# Mutating an antibody against a single-stranded DNA-binding protein

The target was a single-stranded DNA-binding protein from *Candidatus* Pseudoruminococcus.

Target sequence: MLNKVMLQGRLTDYPELKHTKSNKAVVDFFLAVEENRAVNGERNSNFFRCEAWGSTAEFICKYFEKGQQIIVDGRLSSNTYTDKDNVKRTNIFIVVEGVNFCGAKSSEAQQKEFENSFDTDMDVIS

Starting heavy (HC) and light (LC) variable domains, each numbered sequentially: VH: EVQLVESGGGLVKPGGSLRLSCAASGYTISNTGMHWVRQAPGKGLEWIGYINNPDGRIHYNEKFKTRFTISVDKAKNSAYLQMNSLRAEDTAVYYCTRDLFFSPGLDYWGQGTLVTVSS VL: DIQMTQSPSSLSASVGDRVTITCRASEDILNSLAWYQQKPGKVPKLLIYDASTLHTGVPSRFSGTGSGTDYTLTISSLQPEDVATYFCQQSYNIPRTFGQGTKLEIK

Here is the predicted structure of the unmutated complex.
């Protein structure tokens, strides 16, 4: 089934690498994506929860920081849990599959290292 | 109109405690970062820490982490700095300042509140 | 911690002069640098973020350049109202650190 998301936004916070009990790398972060239209003189942002695993998580934590622009691609995922009031809740989040640099914060060396880590067929928009 | 107003400063003896408040108006702090920065009289700027309100994560300069606590009350649109075990070198003007996620600079600063630690 | 070193510590210049202030980081900060202006008795004001992006409402005579560890704030034609202390700040890593400041005066 087709399930693909592509977004350009800014990290809302410094990414922190964590490890599961099985020592698998993981990072979660919010991506702020500005709306194209200003309202009352200010552009609103939408916030998307993102999750990355393994080498993708390690790459994000090594090369990206709070406020840096990032291009992510991946898939939507969800989980359902029962809260303390016995009500079912659903979280929707992006599982990051690909990462690209954009904007002035990237360096040539970092972009080359990134490209060597991933498939070269991926488009880069900057 | 965006405003940040610090309060709670004053004279305190060494070893004492103060709680600074930062009341925001003209915008909702829930979708921004809120930083605390201090400036000793006639000196430079020193970053204390911040809270990333979308996820509630708090980051500290390690220099202050054992004595200072950052918090927020979203219902009051306010942030707080609890300062304990104060020393003379903590004498400074304390600013709250905001961080918009599309612009990582600190784009709006409150007027500051003076904390004086003296016998 | 990333150390930020500004140069010079102070300077005097004439109205109309081109003024350059430098900021050096102890490690690569990937253009995560802001410049602030603090006029005497006033609060700091954001001038530039992301090393080179001019904040809204800041006069175009201010500009920022640089990359890696070396960054520069330039005032292309100094005006009397530019008397202030200027600070750089890195936002690449925690703690966010400021340069020690550069005091700018008019001759």
């Amino acid at each position: 089934m087709l399930n693909k998301v592509m977004l350009q936004g800014r990290l809302t916070d410094y990414p922190e690498l964590k490890h599961t009990k099985s020592n698998k790398a993981v990072v979660d972060f919010f991506l702020a994506v500005e709306e194209n239209r200003a309202v009352n003189g200010e552009r609103n942002s939408n916030f998307f929860r993102c999750e990355a695993w393994g080498s993708t998580a390690e790459f994000i934590c090594k090369y990206f920081e709070k406020g840096q622009q990032i291009i992510v691609d991946g898939r939507l995922s969800s989980n359902t849990y029962t809260d303390k009031d016995n009500v079912k809740r659903t979280n929707i989040f992006i599982v990051v599959e690909g990462v690209n640099f954009c904007g002035a914060k990237s360096s040539e060396a970092q972009q080359k290292e990134f490209e060597n880590s991933f498939d070269t067929d991926m488009d880069v928009i900057s | 109109e965006v405003q940040l107003v610090e309060s709670g400063g004053g004279l305190v003896k060494p070893g004492g405690s103060l709680r600074l408040s930062c009341a925001a108006s003209g915008y909702t702090i829930s979708n921004t970062g809120m930083h605390w920065v201090r400036q000793a009289p006639g000196k430079g700027l020193e970053w204390i820490g911040y809270i990333n309100n979308p996820d509630g994560r708090i980051h500290y300069n390690e220099k202050f982490k054992t004595r200072f606590t950052i918090s927020v009350d979203k219902a009051k649109n306010s942030a707080y700095l609890q300062m304990n075990s104060l020393r003379a070198e903590d004498t400074a003007v304390y600013y709250c300042t905001r961080d918009l996620f599309f612009s990582p600079g600190l784009d709006y600063w409150g007027q500051g509140t003076l904390v004086t630690v003296s016998s | 911690d990333i150390q930020m070193t500004q140069s010079p510590s102070s300077l005097s210049a004439s109205v109309g002069d081109r003024v350059t202030i430098t900021c050096r980081a102890s490690e690569d900060i990937l253009n995560s640098l802001a410049w602030y202006q603090q006029k005497p008795g006033k609060v700091p004001k954001l001038l530039i973020y992301d090393a080179s992006t001019l904040h809204t409402g800041v006069p175009s005579r201010f500009s920022g350049t640089g990359s890696g560890t070396d960054y520069t704030l330039t005032i292309s034609s100094l005006q009397p109202e530019d008397v202030a202390t200027y600070f750089c700040q890195q936002s690449y890593n925690i703690p966010r650190t400021f340069g020690q400041g550069t005091k700018l005066e008019i001759k």

All structures and binding changes described here were computed, not measured.

## Trial 1: HC Leu54 and LC Phe30

With leucine in place of HC Pro54 and phenylalanine in place of LC Leu30, predicted binding was greatly improved. In CDR-H2, proline had made no lasting contact, whereas leucine lay against target Thr12, Phe30 and Phe47, plausibly burying nonpolar surface. Nearby, HC Asn52 and Arg57 gained hydrogen bonds to the target backbone. In CDR-L1, the new ring met target Lys105 and Ser107 instead of Gln110. This variant became the current lead.

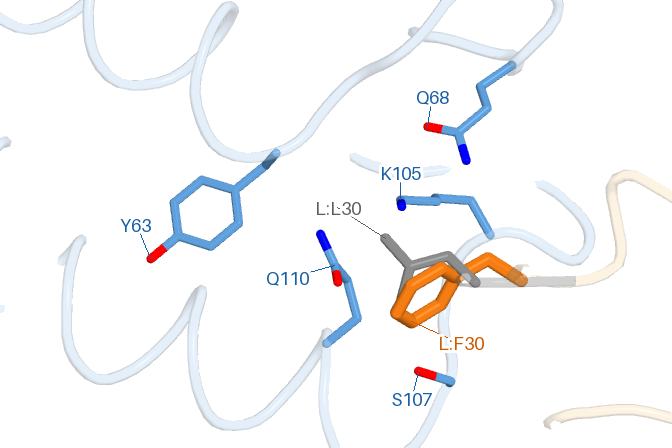
Phenylalanine (orange) in place of LC Leu30 (gray), with target Lys105, Ser107 and Gln110 (blue). Each close-up shows one of several predicted models, with close polar atoms joined by dashes; only those that persist from model to model count as bonds in the text.

## Trial 2: HC Asp59 and LC Met91

Aspartate in place of HC His59, with methionine in place of LC Ser91, sharply reduced predicted binding. Histidine had hydrogen-bonded to target Asp13, and the serine's backbone to target Tyr14. The variant could not be placed reliably on the target. Repulsion from Asp13 or crowding by methionine may have been responsible.

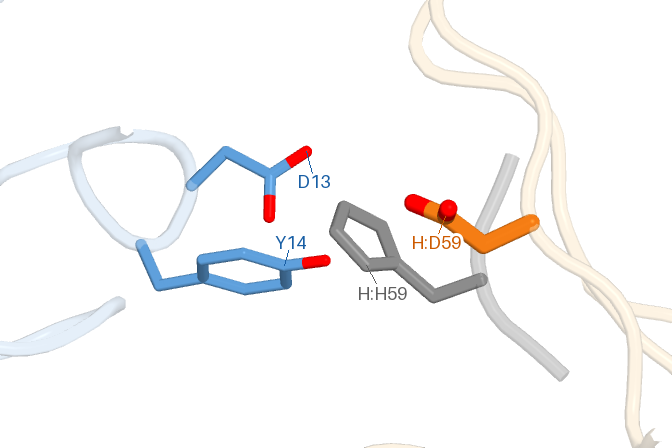
Aspartate in place of HC His59, with target Asp13 and Tyr14.

## Trial 3: HC Phe54 and LC Leu30

The variant with phenylalanine in place of HC Leu54 and leucine in place of LC Phe30 underperformed the current lead in silico. The ring at HC 54 kept contact with target Phe30 and Phe47 but lost Thr12, while the LC leucine returned to target Gln110. HC Phe102 also lost contact with target Ser45.

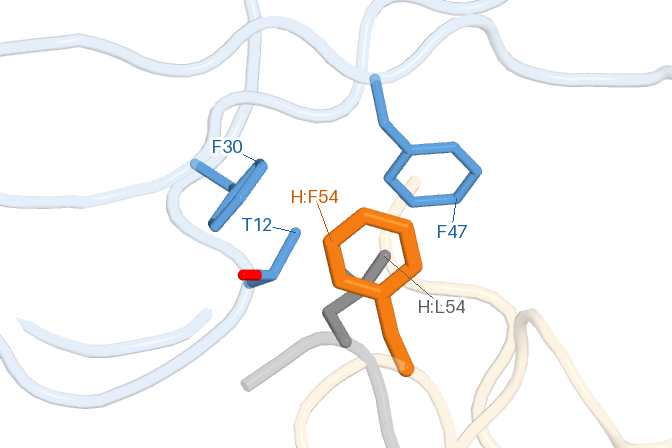
Phenylalanine in place of HC Leu54, with target Thr12, Phe30 and Phe47.

## Trial 4: HC Tyr54 and LC Leu30

Tyrosine in place of HC Leu54, again with leucine in place of LC Phe30, reduced predicted binding. The same contacts with target Thr12 and Ser45 disappeared, and the LC leucine only grazed the target. A flat ring may have fitted the patch at HC 54 less well than a branched chain, although the shared LC mutation left this uncertain.

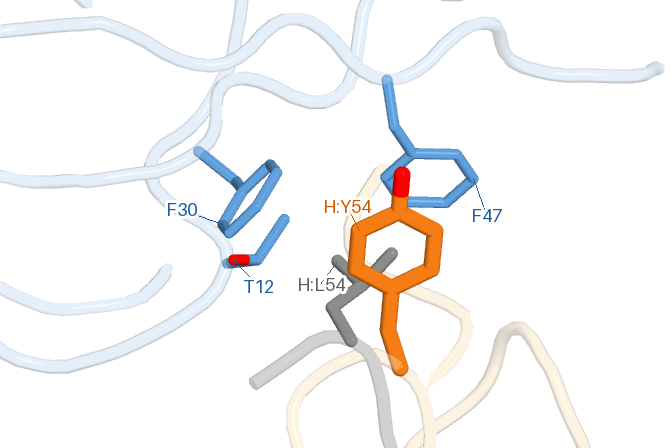
Tyrosine in place of HC Leu54, with target Thr12, Phe30 and Phe47.

## Trial 5: LC Gly30 and Glu50

Predicted binding was essentially unchanged by glycine in place of LC Phe30 and glutamate in place of LC Asp50. Glycine gave up the ring's contacts and merely brushed target Ser106. In CDR-L2, glutamate preserved the salt bridge to target Arg10, suggesting that either acid could serve. The current lead was retained.

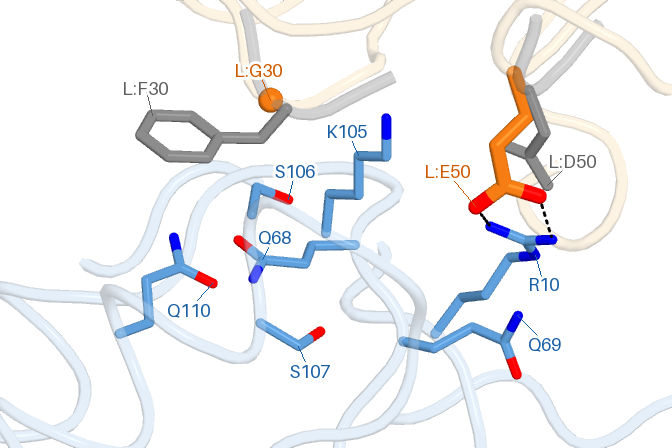
Glycine in place of LC Phe30 and glutamate in place of LC Asp50, with target Arg10, Lys105, Ser106 and Ser107.

## Trial 6: HC Gln101 and LC Asp30

With glutamine in place of HC Phe101 and aspartate in place of LC Phe30, the antibody underperformed in silico. In CDR-H3, glutamine traded contact with target Thr12 and Phe47 for hydrogen bonds to Ser45 and the Arg43 backbone. Aspartate hydrogen-bonded to target Gln68, while HC Phe102 and Pro104 lost contacts. Polar groups give up water to form such bonds, so these may not have repaid the lost packing.

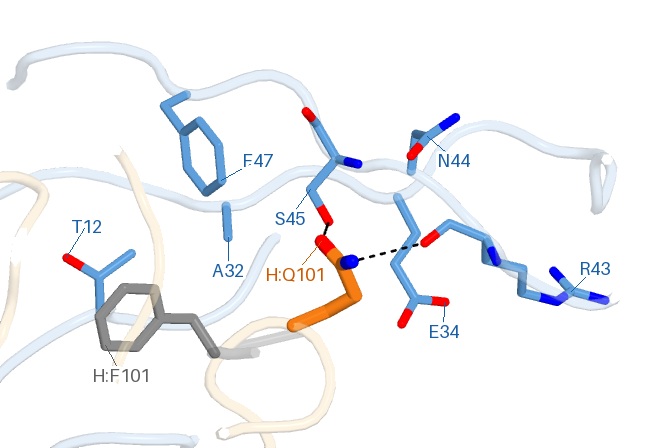
Glutamine in place of HC Phe101, with target Thr12, Arg43, Ser45 and Phe47.

## Trial 7: HC Phe100

Phenylalanine in place of HC Leu100 left predicted binding about level. Leucine had only skimmed target Phe47, and the ring found no consistent partner. Neighboring HC Phe102 exchanged target Arg43 for Ala32, Val33 and Phe47 without evident benefit. The mutation was not kept.

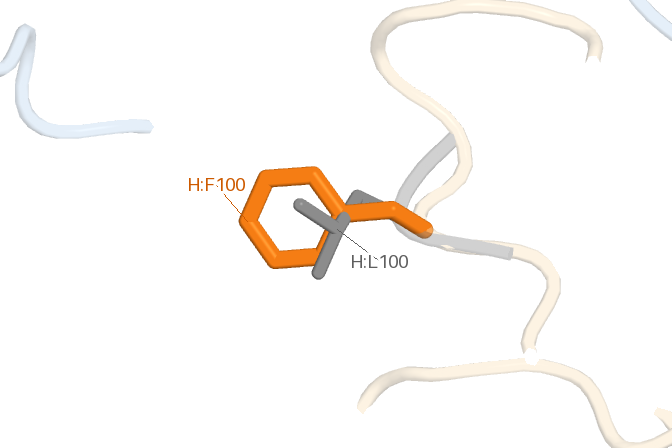
Phenylalanine in place of HC Leu100, with no target residue close enough to draw.

## Trial 8: LC Leu30

On its own, leucine in place of LC Phe30 made no appreciable difference to predicted binding. Contact shifted from target Lys105 and Ser107 back to Gln110, and phenylalanine stayed in the current lead. This neutral result pointed to HC 54 as the likely source of both the gain in trial 1 and the losses in trials 3 and 4.

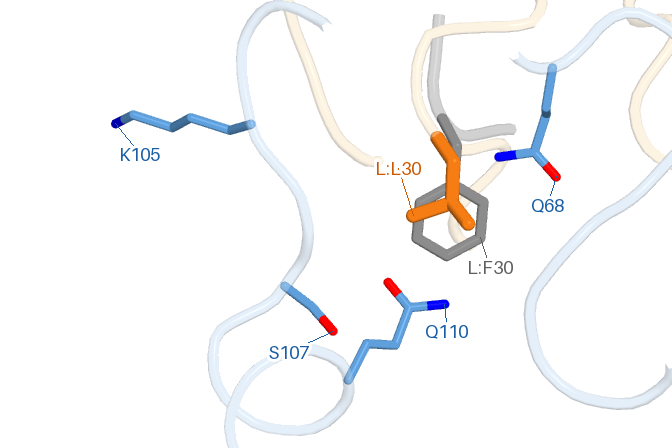
Leucine in place of LC Phe30, with target Lys105, Ser107 and Gln110.

## Trial 9: LC Asn28 and Leu94

Asparagine in place of LC Asp28, together with leucine in place of LC Ile94, improved predicted binding. Neither residue at LC 28 steadily engaged the target, and both at LC 94, in CDR-L3, rested against target Tyr14. The contacts therefore did not explain the gain. Both mutations entered the current lead.

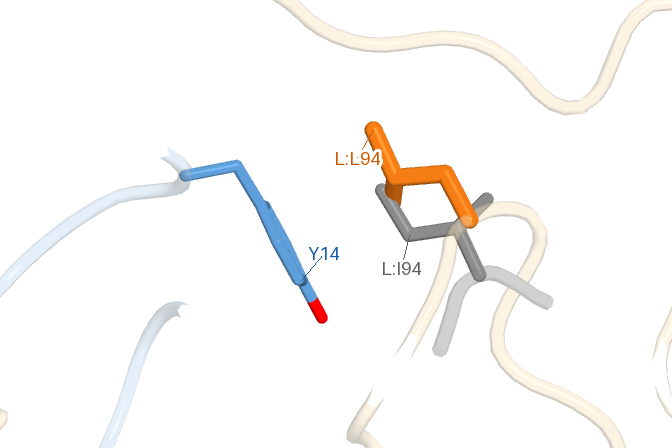
Leucine in place of LC Ile94, with target Tyr14.

## Trial 10: HC Gly99 and LC Thr91

The variant with glycine in place of HC Asp99 and threonine in place of LC Ser91 severely underperformed in silico. No dependable binding arrangement emerged. Glycine could not reproduce the aspartate's salt bridge to target Lys66, and branched threonine may have disturbed the backbone hydrogen bond to target Tyr14. Their effects could not be separated.

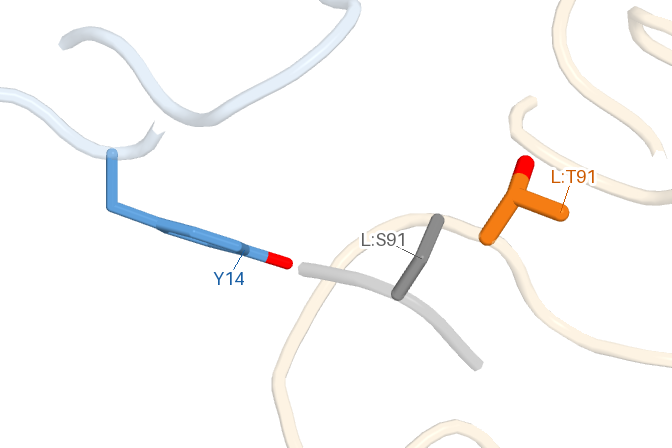
Threonine in place of LC Ser91, with target Tyr14.

## Trial 11: HC Val55 and LC Leu30

Predicted binding was reduced by valine in place of HC Asp55 and leucine in place of LC Phe30. Valine still touched target Phe30 and removed a negative charge near target Asp13, but HC Phe102 lost target Arg43 and Ser45. Both residues at LC 30 made only glancing contact. Given trial 8, valine was the likelier cause, despite relieving an apparent repulsion.

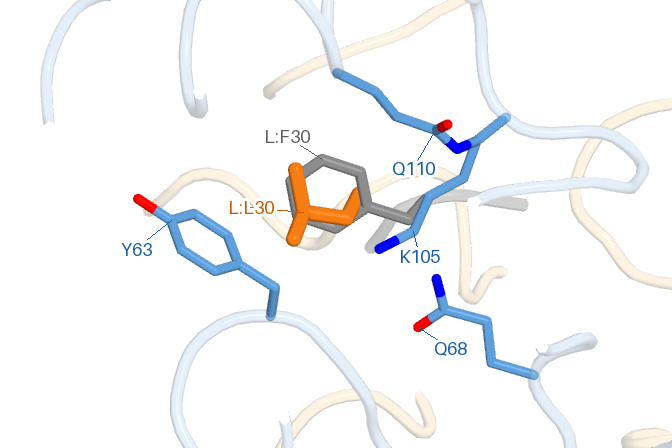
Leucine in place of LC Phe30, with target Tyr63, Gln68 and Lys105.

## Trial 12: HC Asn55 and Trp101

Asparagine in place of HC Asp55, with tryptophan in place of HC Phe101, underperformed the current lead in silico. Asparagine hydrogen-bonded to target Asp13 but left Phe30. Tryptophan abandoned target Thr12 and Phe47 for Arg43, Asn44 and Ser45. HC Phe102 shifted the opposite way and lost its backbone hydrogen bond to target Arg10. The bulky indole may have displaced the loop, though asparagine could also have contributed.

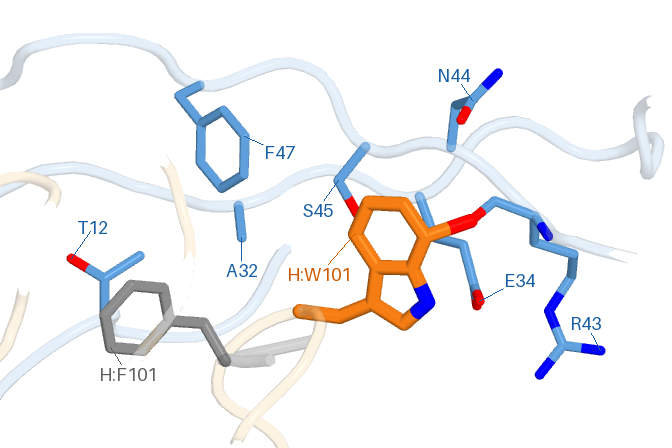
Tryptophan in place of HC Phe101, with target Thr12, Arg43, Asn44, Ser45 and Phe47.

## Trial 13: HC Tyr59 and LC Glu92

With tyrosine in place of HC His59 and glutamate in place of LC Tyr92, predicted binding was greatly reduced. The new tyrosine kept the hydrogen bond to target Asp13 and also touched Tyr14. Glutamate replaced ring packing against target Glu65 and Gln68 with a hydrogen bond to Gln68 and a salt bridge to Lys105. Losing the ring and placing an acid near Glu65 may have been costly, but neither mutation was tested alone.

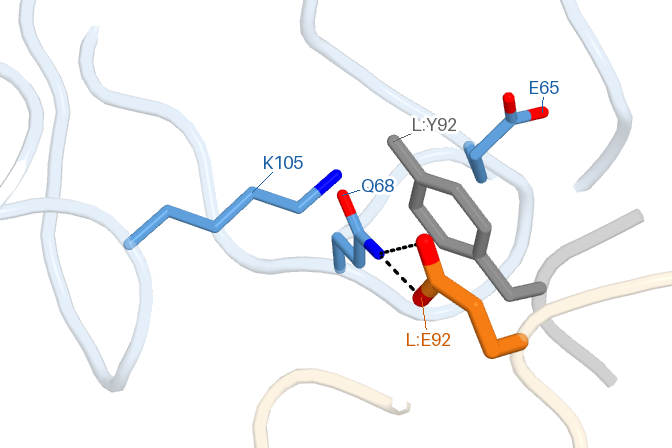
Glutamate in place of LC Tyr92, with target Glu65, Gln68 and Lys105.

## Trial 14: HC Leu101

Leucine in place of HC Phe101 outperformed the current lead in silico. It kept contact with target Thr12 but released Phe47. HC Phe102 then reached target Phe47 and Asn44, although it lost its backbone hydrogen bond to Arg10. The smaller nonpolar side chain may have let its neighbor settle more snugly. The mutation was kept.

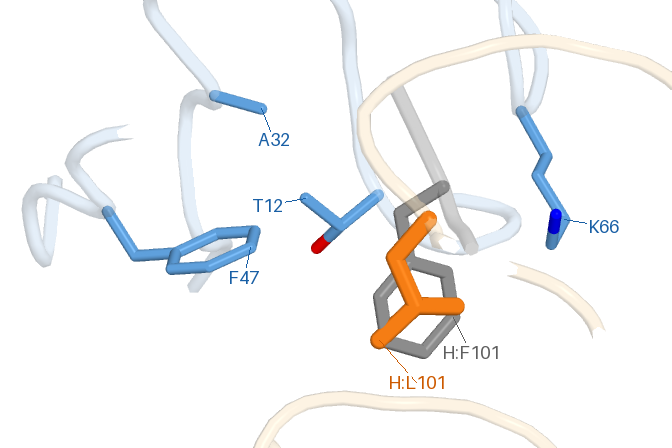
Leucine in place of HC Phe101, with target Thr12 and Phe47.

## The final design

The best design carried HC Leu54 and Leu101 with LC Asn28, Phe30 and Leu94. Its predicted binding was greatly improved over the start, and its interface was modeled with confidence.

Final sequence: VH: EVQLVESGGGLVKPGGSLRLSCAASGYTISNTGMHWVRQAPGKGLEWIGYINNLDGRIHYNEKFKTRFTISVDKAKNSAYLQMNSLRAEDTAVYYCTRDLLFSPGLDYWGQGTLVTVSS VL: DIQMTQSPSSLSASVGDRVTITCRASENIFNSLAWYQQKPGKVPKLLIYDASTLHTGVPSRFSGTGSGTDYTLTISSLQPEDVATYFCQQSYNLPRTFGQGTKLEIK

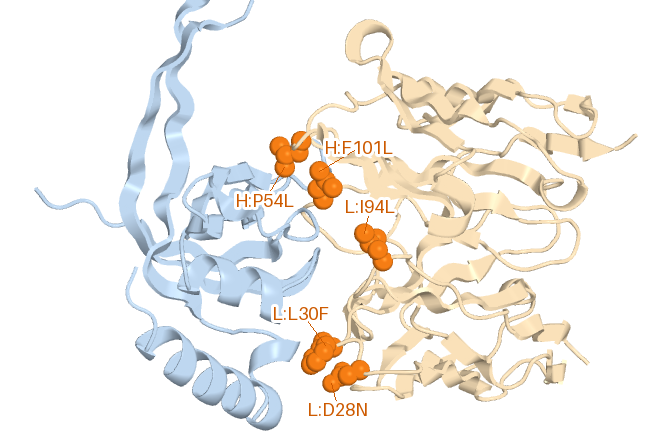
The final complex, with the target pale blue, the antibody pale orange and side chains that differ from the start as orange spheres.

## What this target wants from a binder

The predictions favored moderately sized nonpolar side chains against target Thr12, Phe30 and Phe47. Leucine did best at HC 54 and HC 101, with HC Phe102 alongside. Variants with rings at HC 54, or glutamine or tryptophan at HC 101, fared worse.

Around this patch, the predictions favored keeping acids at HC 99 and LC 50, opposite target Lys66 and Arg10. They also supported HC His59 at target Asp13, small LC Ser91 and nonpolar LC Leu94 at target Tyr14, and aromatic LC Tyr92 at target Glu65 and Gln68. Much of this evidence came from paired mutations. LC 30 and HC 100 appeared more tolerant.

The models argued against trading packing for polar bonds, and against removing HC Asp55 merely because it lay near another acid.